# Substitutions in a minibinder against a Mesotoga response regulatory domain

The target was a response regulatory domain-containing protein from Mesotoga, and its sequence may represent just one domain. The binder was a 94-residue minibinder.

Target sequence: MERSNSLLYACKYRGNRIAFEKAVLRFGLRIVYASSVEDLREAMSSEEFCLTIADISGFEREILDELKEYENSRKGGLLIVLPESYTKQEIGDSFSHVMTKPLKVPEVLRLIRYYSERNTRDGENFSMDDKS

Starting binder: SEEEKAEELLEGFADGKVKSSEDASKEDVKKVAKFLSSKKGALKLIKILGKKEGIKNKDAINKVAKELHGDSGFKTADDLLDFIAFAKYILLQQ

Here is the predicted structure of the unmutated complex.
Amino acid sequence: MERSNSLLYACKYRGNRIAFEKAVLRFGLRIVYASSVEDLREAMSSEEFCLTIADISGFEREILDELKEYENSRKGGLLIVLPESYTKQEIGDSFSHVMTKPLKVPEVLRLIRYYSERNTRDGENFSMDDKS
Amino acid sequence: SEEEKAEELLEGFADGKVKSSEDASKEDVKKVAKFLSSKKGALKLIKILGKKEGIKNKDAINKVAKELHGDSGFKTADDLLDFIAFAKYILLQQ
């Protein structure tokens, strides 16, 4: 589980990136951070991740279109974290996992465990109904 | 004083009185973020969280506060609430 799984965390705010790292340390995952649109674009195009967690606070709204394309072409999971000012209606039902702030940390950690534990293998198609 | 006001604001976030950006201005968040950038502010937060969870281990509280203090860059109450949620979880794992 350790170094064979990489997680992408997009978040503009250093305090939250540090806190996230400490909260998920026990999983032994390699974490790549993106603190800018440029970093996020580079990460999405250069490497595969078992899960991407994109906190879009402070990013321009257009990044959602790029994340939608990423999810459609990806082999791992994607969690979109929306600032309170967004509503799920504004982004529709186009993403598999959406969470509005403030974060529910136990739910985030459950997703990390789910995707890091061999559920991201290329030979398996996930449906949202397989993992109740 | 400004510090006393920042401590009061921090308590509101940590106690759950502030639940969203509607409950706190960006100016309030900035004051709390500045306070949290210091060791004193981070320690205050972790002590509040520890008290609520019945955790009195001084070494654990100091360790978590040391790991989390610093320039956070928060702009909204939502960002600060996420930070606090992670901090609480980290403390519970000690």
């Amino acid at each position: 589980m350790e170094r064979s799984n990489s997680l992408l965390y997009a978040c503009k705010y250093r305090g939250n990136r540090i806190a996230f790292e400490k909260a998920v340390l026990r999983f032994g995952l390699r974490i790549v951070y993106a603190s800018s649109v440029e970093d996020l674009r580079e990460a999405m195009s250069s490497e595969e991740f078992c899960l991407t967690i994109a906190d879009i606070s402070g990013f321009e709204r257009e990044i959602l279109d790029e994340l939608k394309e990423y999810e459609n072409s990806r082999k791992g999971g994607l969690l979109i974290v929306l600032p309170e000012s967004y509503t799920k209606q504004e982004i529709g039902d186009s993403f598999s996992h959406v969470m509005t702030k403030p974060l529910k940390v136990p739910e985030v950690l459950r997703l990390i465990r789910y995707y890091s534990e061999r559920n991201t293998r290329d030979g398996e198609n996930f449906s949202m109904d397989d993992k109740s | 004083s400004e510090e006393e006001k920042a401590e009061e604001l921090l308590e509101g976030f940590a106690d759950g009185k502030v639940k969203s950006s509607e409950d706190a201005s960006k100016e309030d968040v900035k004051k709390v973020a500045k306070f949290l950038s210091s060791k004193k502010g981070a320690l205050k937060l972790i002590k509040i969280l520890g008290k609520k969870e019945g955790i009195k281990n001084k070494d654990a509280i100091n360790k978590v506060a040391k790991e989390l203090h610093g320039d956070s860059g928060f702009k909204t109450a939502d960002d600060l609430l996420d930070f606090i949620a992670f901090a609480k979880y980290i403390l519970l794992q000690q």

The target site combined a largely nonpolar patch (Ala19, Phe20, Ala23, Leu103, Val105, Leu109) with a polar region (Tyr13, Asn16, Asp55, Ser57, Glu84, Lys101). The binder covered it with helix 5 and nearby loops. All structures were predicted, and every outcome came from comparing computed interfaces, without any measurement. Each design was compared with the parent sequence, the best found up to that point.

## 1. p.Asp71Ile

With p.Asp71Ile applied, predicted binding was greatly reduced. Binder Asp71 had hydrogen-bonded through its loop backbone to target Arg14, but the variant could not be placed reliably on the target. The branched, nonpolar isoleucine may have disturbed the loop's shape.

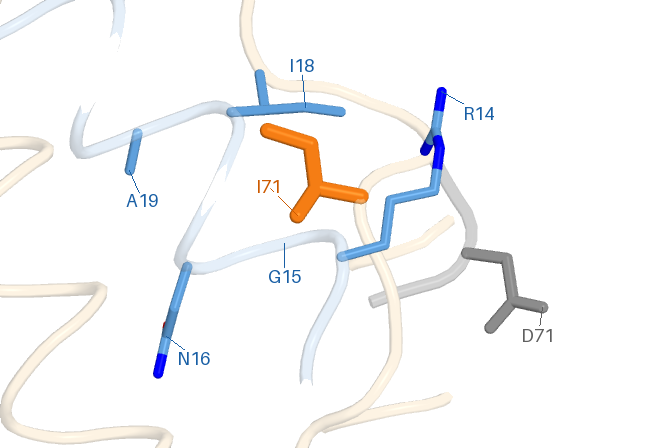
p.Asp71Ile, laid onto the earlier pose near target Arg14 and Gly15, with the old side chain gray, the new one orange and target residues blue. Only one of the repeated predictions is pictured each time, with dashes for its possible hydrogen bonds; the description keeps to bonds found in a majority of the models.

## 2. p.Ala85Ile

The p.Ala85Ile variant's modelled grip was looser than before. In helix 5, alanine had only grazed target Leu103 and Val105. Isoleucine packed against Val105, but binder Tyr89 traded target Ala23 for Pro106, and binder Gln93 lost its hydrogen bond to target Arg26. The added bulk may have shifted the helix.

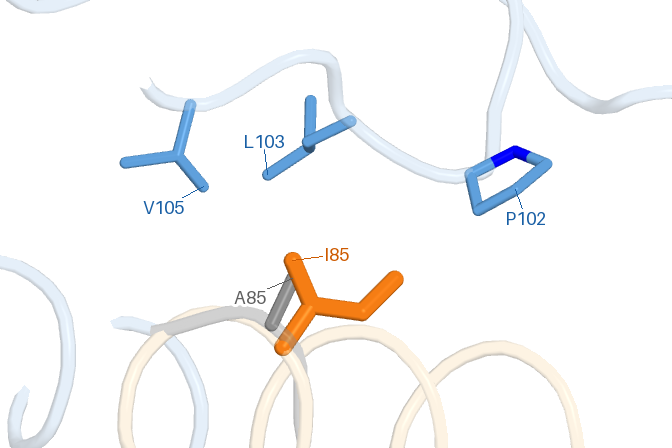
p.Ala85Ile beside target Pro102, Leu103 and Val105.

## 3. p.Ser72Asn and p.Phe86Leu

Relative to the parent sequence, p.Ser72Asn with p.Phe86Leu greatly strengthened the predicted association. Binder Asn72 kept the loop's backbone hydrogen bond with target Gly15. In helix 5, Leu86 retained phenylalanine's packing against target Ala19, Phe20, Leu103 and Val105, giving up Ala23. The smaller side chain may have fitted this patch more easily, though neither substitution was isolated. Both were carried forward.

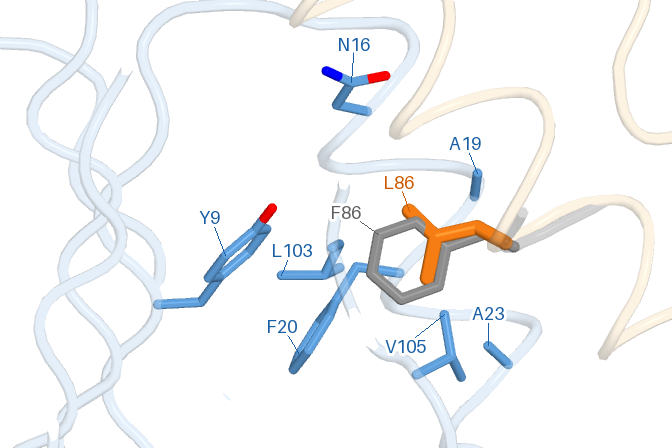
p.Phe86Leu among target Ala19, Phe20, Ala23, Leu103 and Val105.

## 4. p.Phe74His

With p.Phe74His applied, binding was predicted to be enhanced. The loop phenylalanine had only brushed target Asn16, whereas histidine hydrogen-bonded to it and packed against target Tyr13. A ring with polar nitrogens apparently suited this region, even though hydrogen bonds from binder Ser21 and Asp71 were lost. His74 joined the parent sequence.

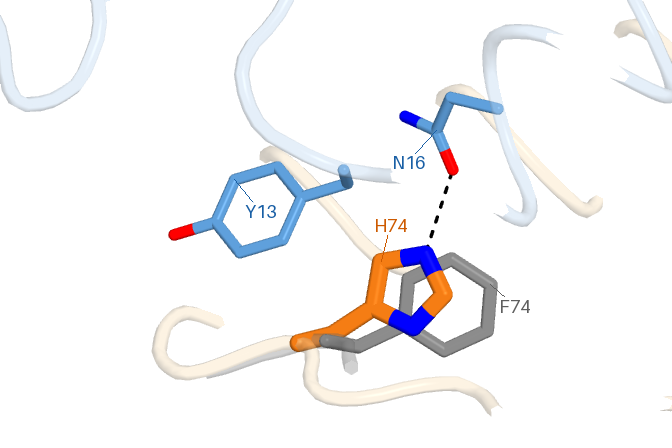
p.Phe74His beside target Tyr13 and Asn16.

## 5. p.Asp78Arg and p.Asp79Ser

The computed grip of the variant with p.Asp78Arg and p.Asp79Ser was essentially unchanged. In helix 5, Arg78 replaced a like-charge approach to target Glu84 with a salt bridge. Ser79 escaped aspartate's proximity to target Asp55 but lost its salt bridge with Lys101 and hydrogen bonds to Tyr13 and Ser57. Gains and losses may have cancelled, and the parent sequence stood.

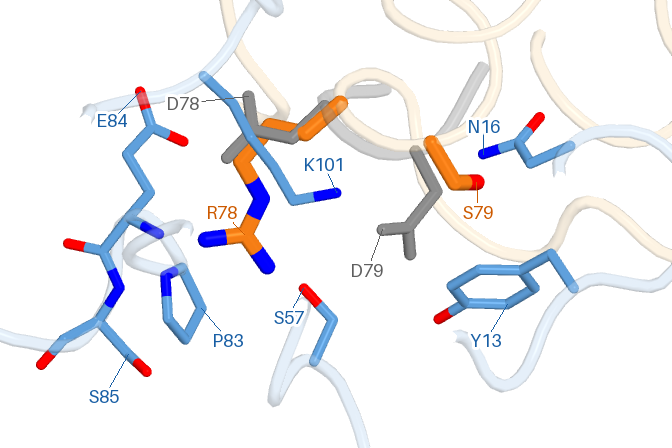
p.Asp79Ser and p.Asp78Arg near target Tyr13, Ser57, Glu84 and Lys101.

## 6. p.Asp78Lys and p.Asp82Asn

Together, p.Asp78Lys and p.Asp82Asn weakened the predicted association. Binder Lys78 packed against target Glu84 and Lys101, removing the acidic pairing with Glu84. Asn82, also in helix 5, kept the hydrogen bond to the target Leu103 backbone but lost the Lys101 salt bridge. Binder Leu86 also lost target Leu103 and Val105, which may have contributed.

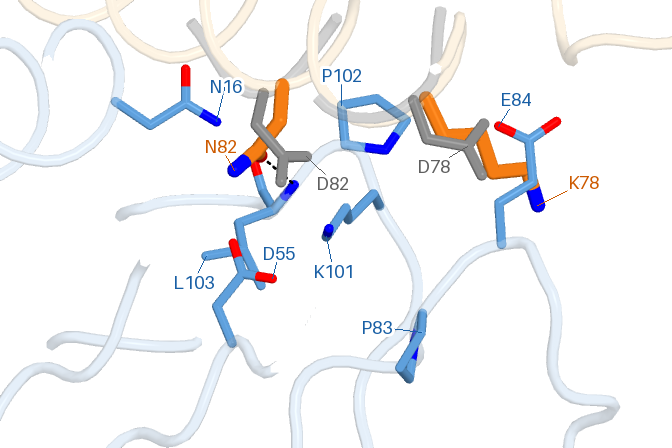
p.Asp82Asn and p.Asp78Lys near target Glu84, Lys101 and Leu103.

## 7. p.Asp78Glu and p.Phe83Tyr

With p.Asp78Glu and p.Phe83Tyr applied, modelled binding fell sharply. Binder Glu78 still packed against target Lys101 but lost the hydrogen bond to the Glu84 backbone. Tyr83, in helix 5, touched target Gly15, Asn16 and Ala19, just as phenylalanine had. This design alone could not apportion the loss.

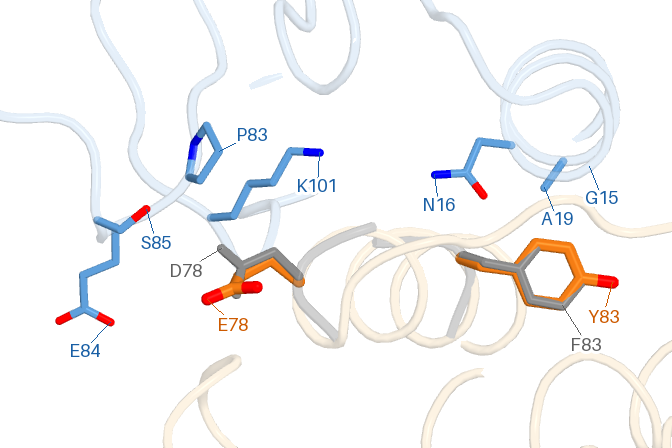
p.Phe83Tyr and p.Asp78Glu near target Gly15, Asn16, Ala19, Glu84 and Lys101.

## 8. p.Asp82Thr

The p.Asp82Thr variant's predicted grip was no tighter or looser than before. Threonine kept the packing and backbone hydrogen bond at target Leu103. It gave up both the salt bridge with target Lys101 and the like-charge proximity to Asp55, which perhaps offset each other. The parent sequence kept Asp82.

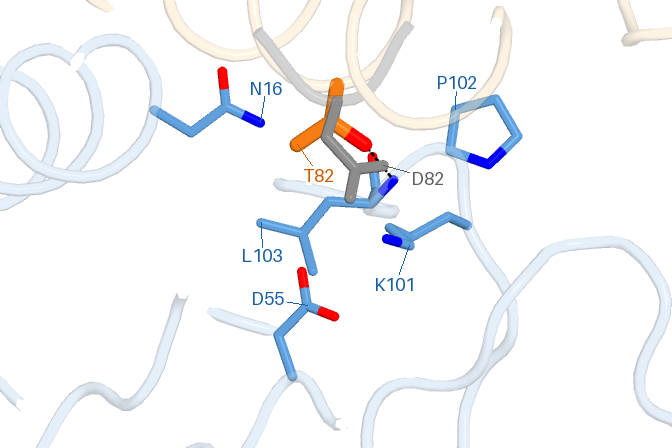
p.Asp82Thr beside target Asp55, Lys101 and Leu103.

## 9. p.Asp78Glu and p.Leu86Phe

Relative to the parent sequence, p.Asp78Glu with p.Leu86Phe weakened the computed association. Binder Glu78 again lacked the bond to target Glu84. Phe86 reached the same target residues as leucine, while binder Phe83 lost target Asn16. A preference for leucine would agree with design 3, but Glu78 could also have been responsible.

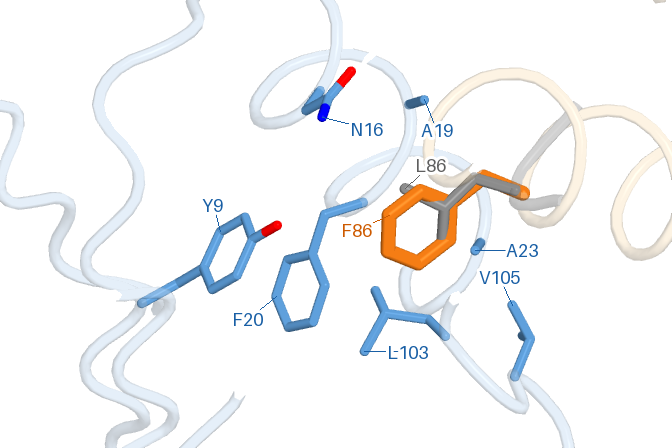
p.Leu86Phe among target Ala19, Phe20, Leu103 and Val105.

## 10. p.Leu81Phe and p.Ile90Pro

With p.Leu81Phe and p.Ile90Pro applied, expected binding was greatly reduced. Both lay in helix 5. Phe81 packed against target Pro102, which leucine had only skimmed. Pro90 kept target Lys22 but lost isoleucine's contacts with Ala19 and Ala23. Proline lacks the amide hydrogen that helices need, making it the likelier cause, although it was not tested alone.

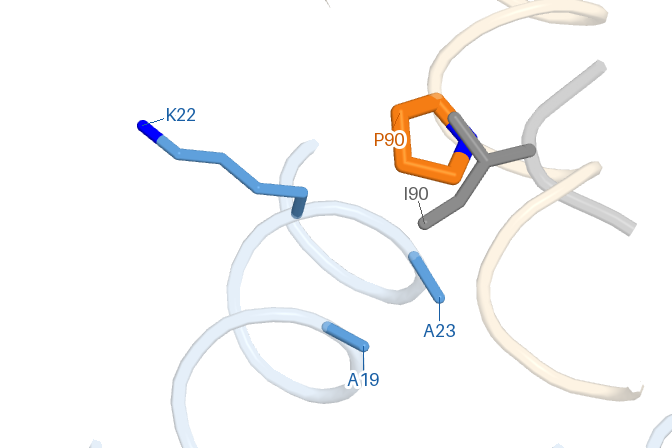
p.Ile90Pro beside target Ala19, Lys22 and Ala23.

## 11. p.Gln93Leu

The p.Gln93Leu variant's modelled grip was about the same as before. At the end of helix 5, glutamine had only lightly touched target Arg26 in the parent sequence, and leucine merely grazed Arg26 and Ala23. The position seemed too peripheral to matter much, and glutamine stayed.

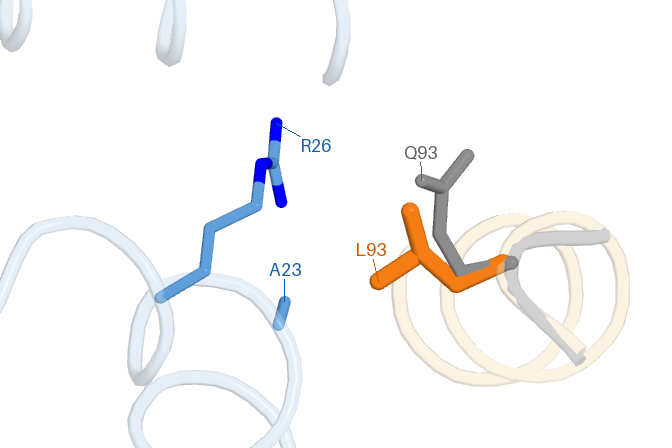
p.Gln93Leu near target Ala23 and Arg26.

## 12. p.Leu81Arg and p.Tyr89Phe

The combination of p.Leu81Arg and p.Tyr89Phe weakened the predicted association. Binder Arg81 gained a salt bridge with target Glu84 and packed against Pro102. Phe89 preserved tyrosine's packing against target Ala23, Val105 and Leu109. Binder Asp79 lost its hydrogen bond to target Ser57, but the contacts offered no clear explanation.

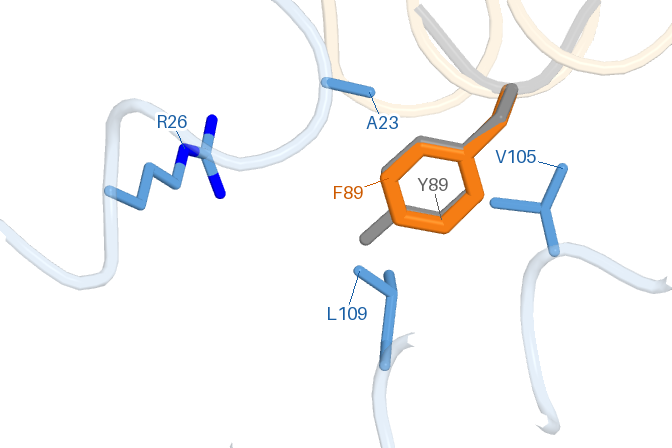
p.Tyr89Phe among target Ala23, Arg26, Val105 and Leu109.

## 13. p.Asp82Ser

With p.Asp82Ser applied, predicted binding was maintained, and the parent sequence stood. Like threonine, serine left target Lys101 and Asp55 but still hydrogen-bonded to the Leu103 backbone. In both variants, binder Asp79 lost its bonds to target Tyr13 and Ser57 while binder Ser21 gained one to Glu84. Charge at position 82 thus appeared dispensable.

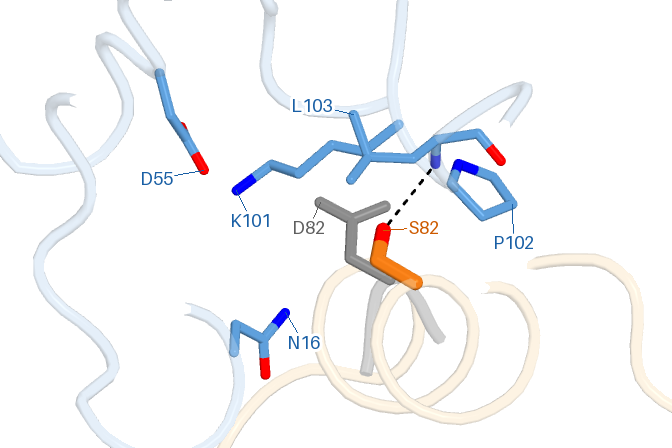
p.Asp82Ser beside target Asp55, Lys101 and Leu103.

## 14. p.Lys75Leu and p.Asp78Val

The variant with p.Lys75Leu and p.Asp78Val had a looser computed grip. In the binder loop, Leu75 lost lysine's faint contact with target Tyr13. Val78 left target Glu84 and Lys101 and only brushed Tyr13 and Asn16, while binder His74 lost its bond to Asn16. Nonpolar side chains seemed poorly matched to this polar region.

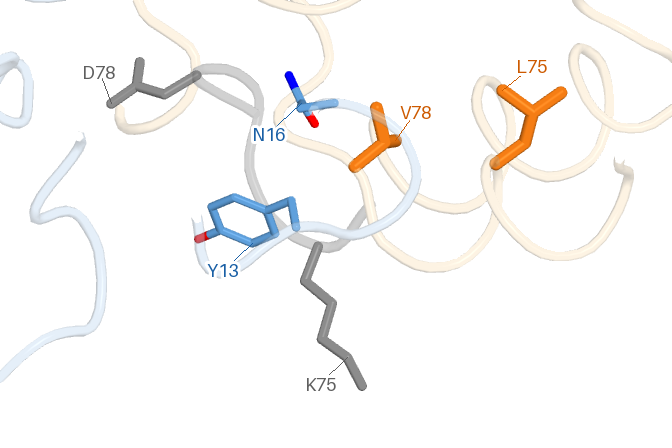
p.Asp78Val and p.Lys75Leu near target Tyr13 and Asn16, with the old binder laid onto the new pose.

## 15. p.Asn72Asp

Relative to the parent sequence, p.Asn72Asp did not appreciably alter the predicted association. Binder Asn72 had by then only grazed target Gly15, and aspartate made no lasting contact. Neighbouring binder Asp71 gained contacts with target Tyr13 and Arg14, perhaps compensating. Asn72 was retained.

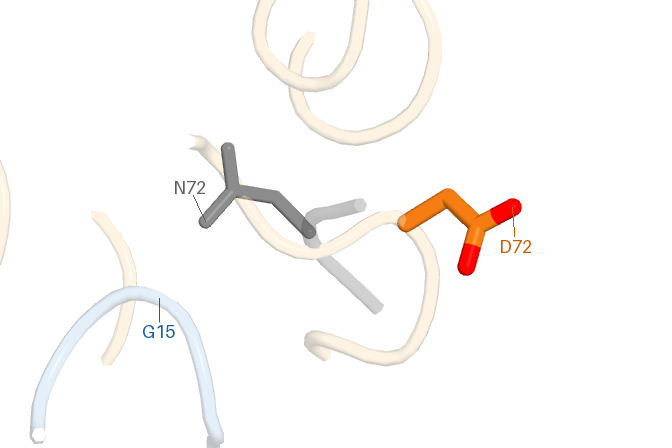
p.Asn72Asp near target Gly15.

## 16. p.Phe83Tyr

With p.Phe83Tyr applied alone, modelled binding was greatly reduced. Tyrosine still packed against target Gly15, Asn16 and Ala19, although binder Tyr89 lost target Ala23. The added hydroxyl may have lacked room or a hydrogen-bond partner. This substitution was therefore enough to account for a loss like that in design 7.

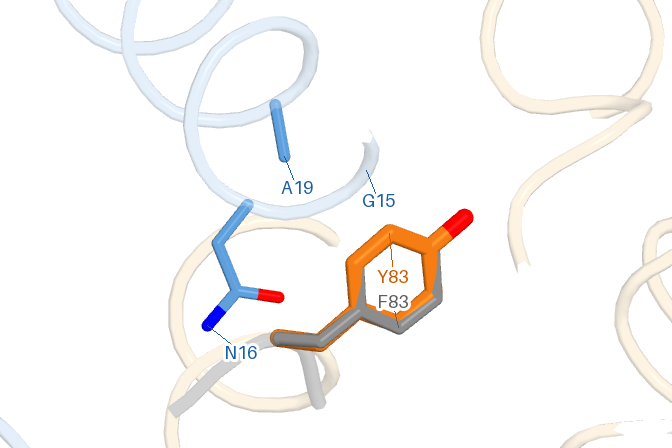
p.Phe83Tyr against target Gly15, Asn16 and Ala19.

## 17. p.Val18Ile and p.Asp78Lys

The variant with p.Val18Ile and p.Asp78Lys had a tighter predicted grip. Binder loop position 18 made no persistent target contact with either side chain. Lys78 packed against target Glu84 and Lys101 and hydrogen-bonded through its backbone to Glu84, which also gained bonds from binder Ser21 and Thr76. Relief of charge repulsion plausibly helped, though an indirect effect of Ile18 remained possible. Unlike design 6, this variant kept Asp82. Both substitutions were carried forward.

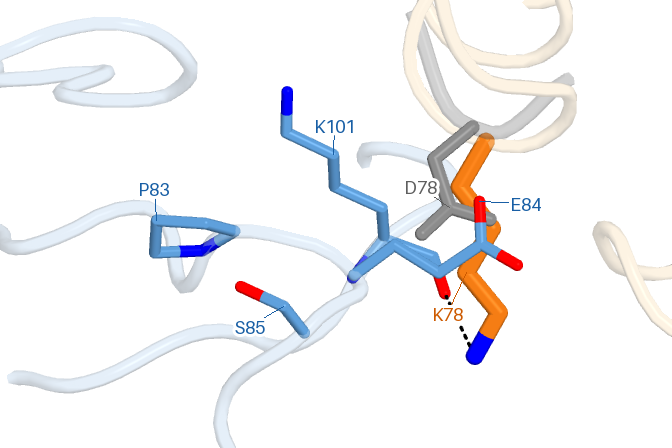
p.Asp78Lys beside target Pro83, Glu84, Ser85 and Lys101.

## What the predictions favored

Design 17 was the best overall, combining p.Val18Ile, p.Ser72Asn, p.Phe74His, p.Asp78Lys and p.Phe86Leu. Its interface was confidently modelled, and its predicted binding was far better than the starting binder's.

Final binder: SEEEKAEELLEGFADGKIKSSEDASKEDVKKVAKFLSSKKGALKLIKILGKKEGIKNKDAINKVAKELHGDNGHKTAKDLLDFIALAKYILLQQ

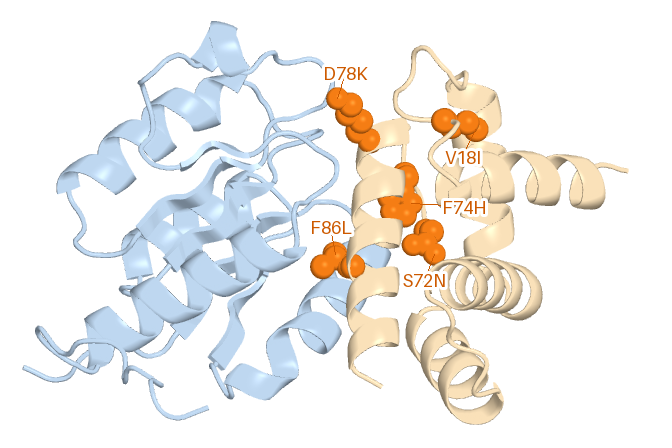
The final complex, with the target pale blue, the binder pale orange and side chains that differ from the start as orange spheres.

The predictions favored a closely fitted nonpolar face on binder helix 5: phenylalanine at 83 over target Gly15 and Ala19, leucine at 86 against Phe20, Leu103 and Val105, and Tyr89 and Ile90 around target Ala23. In the polar region they favored histidine at 74 for target Tyr13 and Asn16, and lysine at 78 beside target Glu84, the latter only in combination with Ile18. Binder Asp79 and Asp82 paired with target Lys101, although serine or threonine at 82 served about as well, each keeping the bond to the target Leu103 backbone.

The predictions disfavored tyrosine at binder position 83, and isoleucine at 71 or 85. Proline at 90 and glutamate or valine at 78 also looked best avoided, though they were tested only alongside other substitutions.